Side-chain changes in a minibinder against a Brachyspira PilT domain protein

Target, a PilT domain protein from Brachyspira: MPYHYCLDSNFFIESWNVYYSPDVFIDFWDKLKNMAEDKICYITQEVFEELISGNNKKEDLLKEYIKNNKEIFVYKYNEEIEIIFIELIKDHDIIKLLDNKNNKNGADVLILAYAKYFDSTVVTRDSALINICKKHNIRYLLPHHFIRENNIKFIIQK

Starting minibinder, 74 residues: SEEEDNAEYNRIMAQYLVDLAAYDADKQPVIENGGLPEDKANLAASDRVLVRSGRALFHIIPKMFRHMAERAEQ

Here is the predicted structure of the unmutated complex.
């Protein structure tokens, strides 16, 4: 089945700014794009919106990367994902994520719904999302485990 | 507007929590009484109400993320 890995927003932000910056790791981002073209990894609509909402000018190039590759990375939600979401929010630990003042955690609950729909592995460093994945028997990987599992090798910019 | 959608989100969430509480209350007799038909019928009714409010919650969330993206484009 395609869509093996669901990437969260922090995967992109931390990889772009800290761990695999494109000015040092010139082909990492091309390899990631190729994986998405091959339907190996994806992002949700809400992760896309979150990534393009950032205010940091250093991240303007990340926003361009994501916008230019929207059709490759983004899987649009559908009625089956909606049905899964509705069952998830019957769980009080899940609804607590949604019942907060800033309404920002809806992306995490939708990541769970997509991951259940595709039987995807969630790629994240966020401990709150990891704990929820564990509780709902959803496989998760840290970014470097995702990279190792997919045998992604880098050319370091000279 | 974003303010109108935030207010609508809060109304939908408040209604959802009421419906969830009713659903949970109807689950308890099903468990305690061994699945009697009238207890299951009550649960099915509260489940249908909860599904409707859950759908409303599902659809308001994308509107909230679109507002964040629209601000960033300006």
């Amino acid at each position: 089945m395609p869509y093996h890995y669901c990437l969260d927003s922090n995967f992109f932000i931390e990889s772009w700014n800290v761990y695999y910056s494109p000015d040092v790791f010139i082909d990492f981002w091309d390899k990631l794009k190729n994986m998405a073209e091959d339907k190996i990894c994806y992002i949700t609509q809400e992760v896309f919106e979150e990534l393009i909402s950032g205010n940091n000018k250093k991240e303007d190039l990340l926003k361009e990367y994501i916008k230019n590759n929207k059709e490759i990375f983004v899987y649009k939600y559908n009625e089956e994902i909606e049905i899964i979401f509705i069952e998830l929010i019957k769980d009080h630990d899940i609804i607590k994520l949604l019942d907060n003042k800033n309404n920002k955690n809806g992306a995490d609950v939708l990541i769970l719904a997509y991951a259940k729909y595709f039987d995807s592995t969630v790629v994240t460093r966020d401990s709150a999302l990891i704990n929820i994945c564990k509780k709902h028997n959803i496989r998760y990987l840290l970014p470097h485990h995702f990279i190792r599992e997919n045998n992604i090798k880098f050319i370091i910019q000279k | 507007s974003e303010e109108e959608d935030n207010a609508e989100y809060n109304r939908i969430m408040a209604q959802y929590l009421v419906d969830l509480a009713a659903y949970d209350a109807d689950k308890q007799p099903v468990i305690e009484n061994g699945g009697l038909p009238e207890d299951k019928a009550n649960l099915a009714a509260s489940d249908r109400v909860l599904v409707r409010s859950g759908r409303a919650l599902f659809h308001i969330i994308p509107k909230m993320f679109r507002h964040m993206a629209e601000r960033a484009e300006q």

The site combined a hydrophobic patch of the target (Phe85, Ile86, Ile89, Ile95 and Leu98), bordered by Glu82, Lys90 and His92, with a polar loop around Asn103 and a helical stretch from Glu46 to Ser53. The binder met it with two helices. All structures and outcomes were computed rather than measured, so every statement about binding is a prediction from a modelled interface. Each step was made on the best design so far, the incumbent, and compared with it.

Step 1, Y16E + E73Y, was predicted to bind worse and was discarded. On the binder's first helix, Tyr16 had hydrogen-bonded to the backbone of target Ile89 and lain against Ile89 and Ile95. Glutamate kept only the packing with Ile89, while the new Tyr73 on the second helix reached target Gly54. Putting a charge beside hydrophobic side chains was the likelier cause, although the changes were not separated.

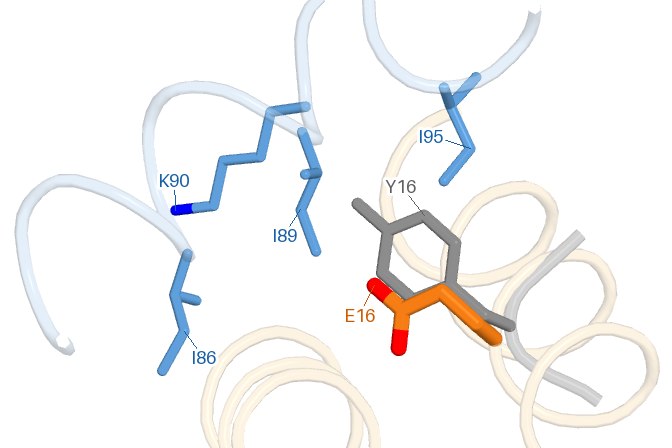
Y16E, with the old side chain in gray, the new one in orange, and target Ile86, Ile89, Lys90 and Ile95 in blue. In every panel, a dashed line is a polar contact in that particular model; only those that persist from model to model count as bonds in the text.

In step 2, P29A + F65P left predicted binding about the same, and the starting design stayed. Binder position 29 had no lasting contact either way. On the second helix, proline gave up the contacts of Phe65 with target Glu46, Glu49, Lys104 and Ala107, and the binder shifted. The contacts did not explain why this loss cost so little.

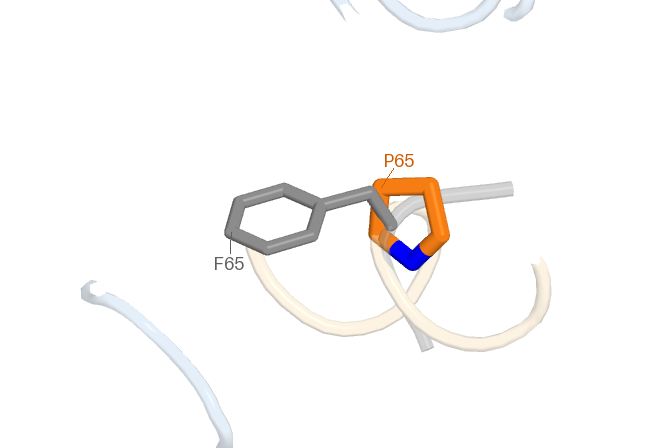
F65P, with the old binder laid onto the new pose and no target residue near enough to draw.

With N10Q + L50W in step 3, the modelled interface improved, and the variant became the incumbent. Binder Gln10 grazed target Asn100 and Lys101, where the shorter asparagine had made no steady contact, and Trp50 rested on target Lys90 as leucine had. Binder Asn6 gained a hydrogen bond to target Asn103, though binder Met13 and Leu20 lost some packing. Closer engagement of the polar loop may have supplied the gain.

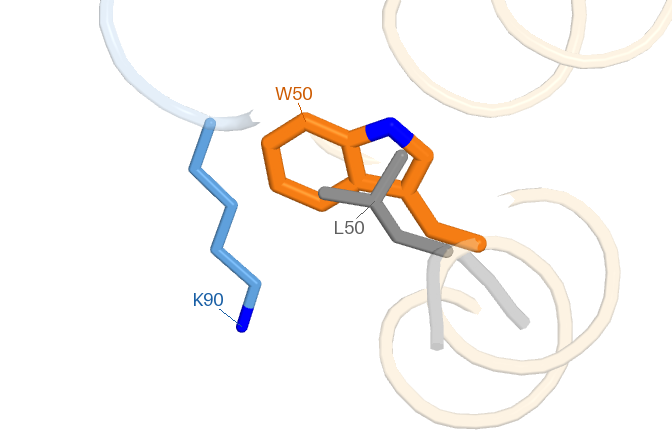
L50W beside target Lys90.

Step 4, M64K + F65W, was predicted to destabilize the complex severely and was rejected. Binder Met64 had touched target Asn103, and binder Phe65 had lain against target Glu46, Glu49, Glu50 and Ala107. The variant could not be placed reliably, so its contacts were unknown. The larger ring may have been too bulky, or lysine may have been ill suited to packing against the loop.

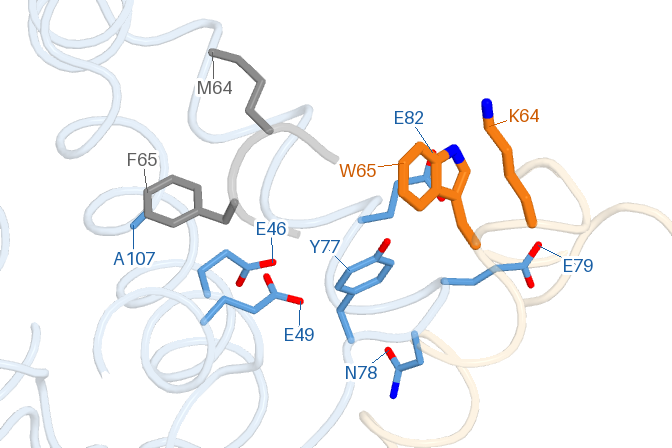
M64K + F65W laid onto the earlier design's pose, with target residues including Glu46, Glu49, Tyr77 and Ala107.

Step 5, P62V + M68K, was predicted to bind better, and both changes were carried forward. Binder Val62 kept proline's contact with target Tyr77 but not those with Glu46 and Leu110. Binder Lys68 only brushed target Ser53, whereas methionine had packed against Glu50 and Ser53. Meanwhile, binder Gln10 gained a hydrogen bond to the backbone of target Lys101. Removing a proline may have steadied the second helix, and a positive charge may have suited the nearby target glutamates.

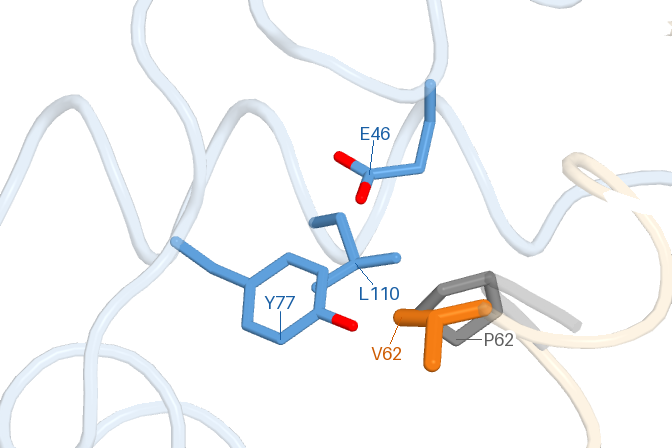
P62V with target Glu46, Tyr77 and Leu110.

Y9F + I61V, in step 6, made no clear difference to the modelled interface and was not kept. Lacking the hydroxyl, binder Phe9 lost the hydrogen bond to the backbone of target Leu98, but its ring still lay along the loop. The smaller Val61 of the binder lost target Phe85 while retaining Gly106 and its backbone hydrogen bond to Asn103.

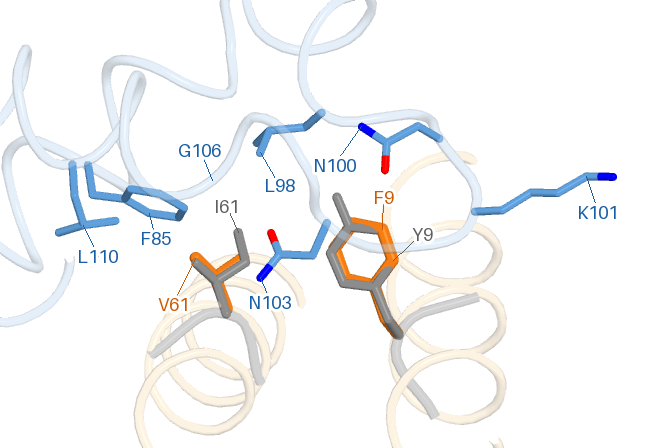
Y9F + I61V among target residues including Phe85, Leu98, Lys101, Asn103 and Gly106.

Step 7, Y9F + Q15R, was predicted to bind about as well as the incumbent, which stayed. Binder position 15 made no steady contact as either residue. Binder Phe9 again lost the hydrogen bond and packed against target Asn100, Lys101 and Asn103, suggesting that the hydroxyl was dispensable.

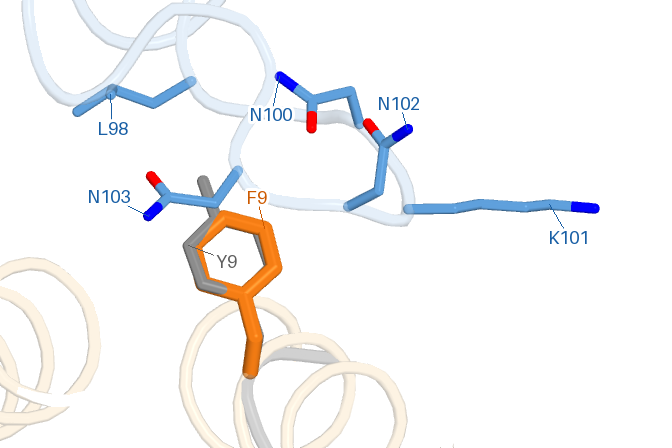
Y9F with target Leu98 and the loop from Asn100 to Asn103.

In step 8, K27R + W50L was predicted to stabilize the complex and gave a new incumbent. Binder position 27 stayed clear of the target, and the restored Leu50 touched target Lys90 as tryptophan had. Along the first helix, Met13 regained target Ile95, Leu20 regained target Lys90, and Tyr16 added a hydrogen bond to that lysine's backbone. The smaller leucine may have let this helix settle closer. Tryptophan had therefore probably not driven the gain in step 3, although an indirect effect of Arg27 could not be excluded.

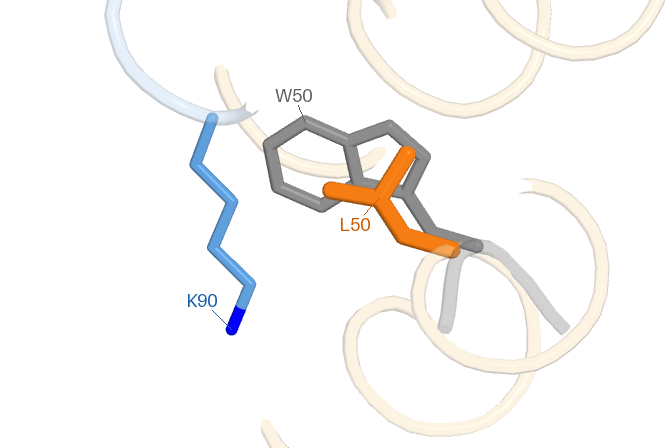
W50L beside target Lys90.

The modelled interface was essentially unchanged in quality by step 9, L17I + K68I, which was set aside. Binder Ile17 packed against target Asp99, and binder Ile68 against target Ser53, where their predecessors had made only glancing contact. Losses elsewhere, including that of binder Met13 with target Ile95, may have offset these gains. A positive charge at binder position 68 did not appear essential.

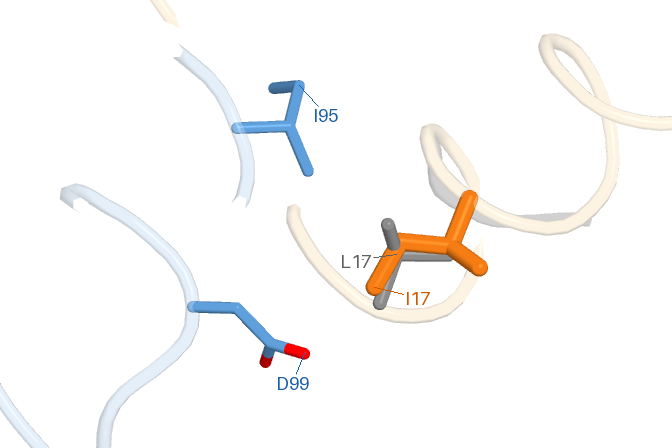
L17I with target Ile95 and Asp99.

Step 10, H59R + K68M, was predicted to bind neither better nor worse, so the incumbent stood. Binder Arg59 turned histidine's hydrogen bond with target Glu82 into a salt bridge. Binder Met68 lay against target Glu50 and Ser53 and made a backbone hydrogen bond to the serine. Binder Val62 and Met64, however, lost target Glu46 and Asn102, respectively, which may have cancelled any benefit.

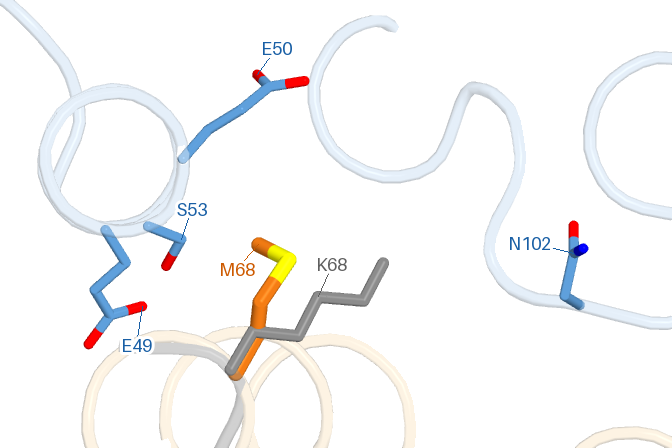
K68M with target Glu49, Glu50, Ser53 and Asn102.

After Q10D + I61V in step 11, predicted binding stayed level, and neither change was adopted. Binder Asp10 lost glutamine's hydrogen bond and packing with target Lys101, and binder Val61 no longer reached target Phe85 or Leu98. Neighbours may have compensated, as binder Leu57 picked up target Ile89 and Leu98, and binder Asn6 hydrogen-bonded to target Asn102.

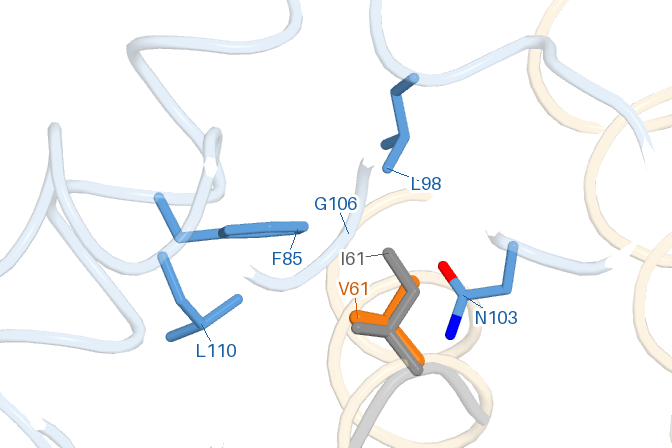
I61V with target Phe85, Leu98, Asn103, Gly106 and Leu110.

Step 12 repeated Y9F + I61V on the newer incumbent, with no appreciable change in predicted binding, and was not retained. Binder position 9 lost its hydrogen bond to target Leu98, and position 61 lost its packing against target Phe85 and Leu98. Binder Leu57 again came into contact with Leu98, perhaps covering for the shorter valine.

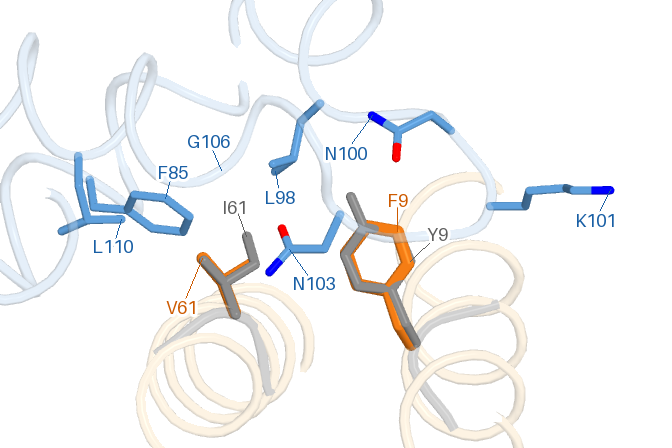
Y9F + I61V with target residues including Phe85, Leu98, Lys101 and Asn103.

Q10N + M13L, in step 13, was predicted to leave the complex about as stable as before, and the incumbent remained. Binder Asn10 still touched target Lys101, but without the hydrogen bond made by the longer glutamine. Binder Leu13 kept target Asp99 and lost Ile95 and Leu98, in keeping with a shorter reach than methionine's. The contacts gave no clear reason why these losses were tolerated.

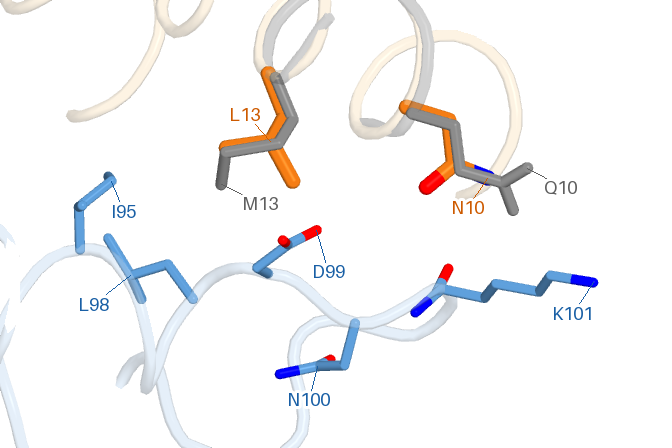
Q10N + M13L with target Ile95, Leu98, Asp99, Asn100 and Lys101.

In step 14, R55M + V62L neither improved nor worsened the modelled interface and was dropped. Binder Met55 kept arginine's packing against target Ile86 but lost all contact with Glu82, including the salt bridge. Binder Leu62 added target Leu110 to valine's contacts with Glu46 and Tyr77. Extra hydrophobic contact may have balanced the lost charge pair, or both may have mattered little.

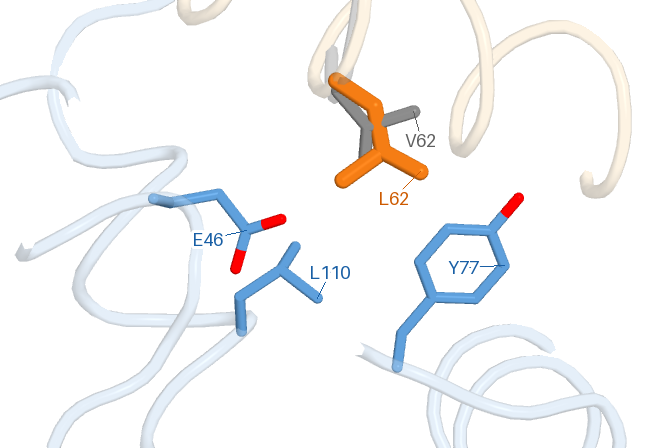
V62L with target Glu46, Tyr77 and Leu110.

Step 15, N6Q + Y9F, roughly matched the incumbent in predicted binding and did not replace it. Binder Gln6 only skimmed target Lys101 and Asn102, where asparagine had rested against Asn102. Binder Phe9 kept its ring against target Lys101 and Asn103 without the bond to Leu98. The loop seemed to accommodate small differences in its polar partners.

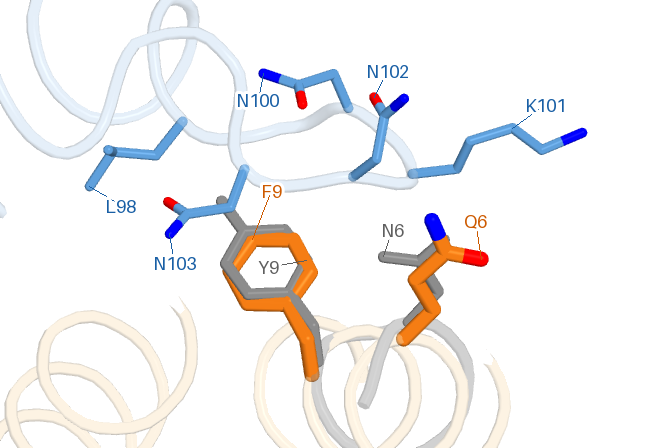
N6Q + Y9F with target Leu98 and the loop from Asn100 to Asn103.

With Y16W + M64H in step 16, the modelled interface deteriorated, and the variant was rejected. Binder Trp16 packed against target Ile89 and Lys90, but lost tyrosine's hydrogen bonds to their backbones and its contact with Ile95. Binder His64 kept target Asn103 and lost Asn102. Together with step 1, this suggested that position 16 benefited from both a ring and a well-placed hydroxyl, although the change at position 64 may also have contributed.

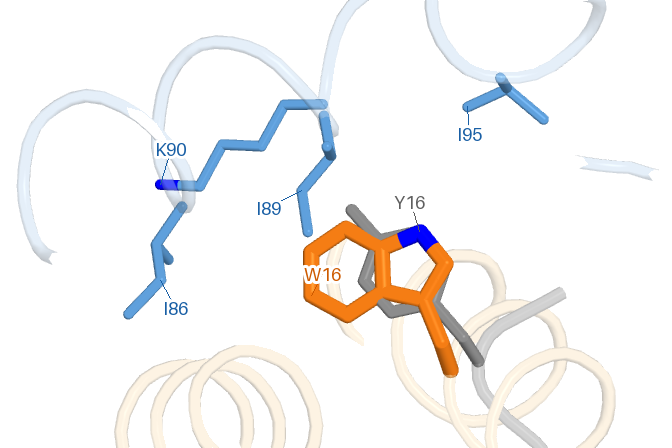
Y16W with target Ile86, Ile89, Lys90 and Ile95.

Step 17, Y9F + D47N, was predicted to bind much like the incumbent and was not kept. Binder Phe9 once more retained its loop packing without the hydrogen bond. On the second helix, Asn47 replaced aspartate's salt bridge to target Lys90 with a hydrogen bond and removed a negative charge near target Glu87. The weaker attraction and the relieved repulsion may have cancelled.

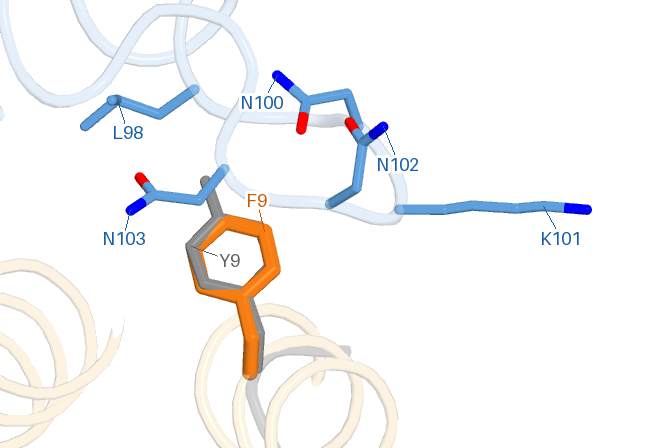
Y9F beside target Leu98, Asn100, Lys101, Asn102 and Asn103.

The best design overall was the incumbent from step 8, which carried N10Q + K27R + P62V + M68K. It was predicted to bind far better than the starting design, and its interface was modelled with confidence.

Final minibinder: SEEEDNAEYQRIMAQYLVDLAAYDADRQPVIENGGLPEDKANLAASDRVLVRSGRALFHIIVKMFRHKAERAEQ

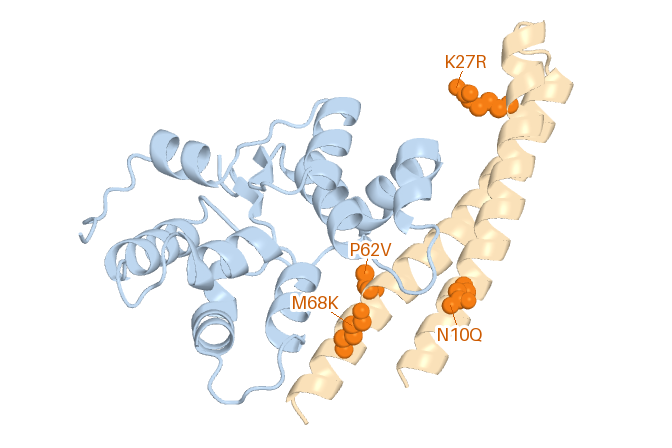
The whole final complex, with the target in pale blue, the binder in pale orange and the side chains that differ from the start as orange spheres.

Because changes always came in pairs, the preferences of single positions remained inferences. On the binder's first helix, the predictions favored Tyr16, with its ring against target Ile89 and Ile95 and its hydroxyl available to the target backbone. Hydrophobic binder residues at 13 and 20 flanked it, while an aromatic ring at 9, with or without a hydroxyl, and Gln10 met the polar loop. On the second helix, Val51, Phe58 and Ile61 covered target Ile86, Phe85, Leu98 and Leu110, although positions 51 and 58 were never varied. The favored designs had leucine at binder position 50 and an aliphatic residue in place of proline at 62, where valine and leucine appeared comparable.

Binder Asp47 paired with target Lys90, and binder Arg55 and His59 with target Glu82, but these positions tolerated the substitutions tried, as did 10, 13, 61 and 68. The predictions disfavored variants with glutamate or tryptophan at binder position 16 and both variants that replaced Met64, above all the one combining lysine at 64 with tryptophan at 65.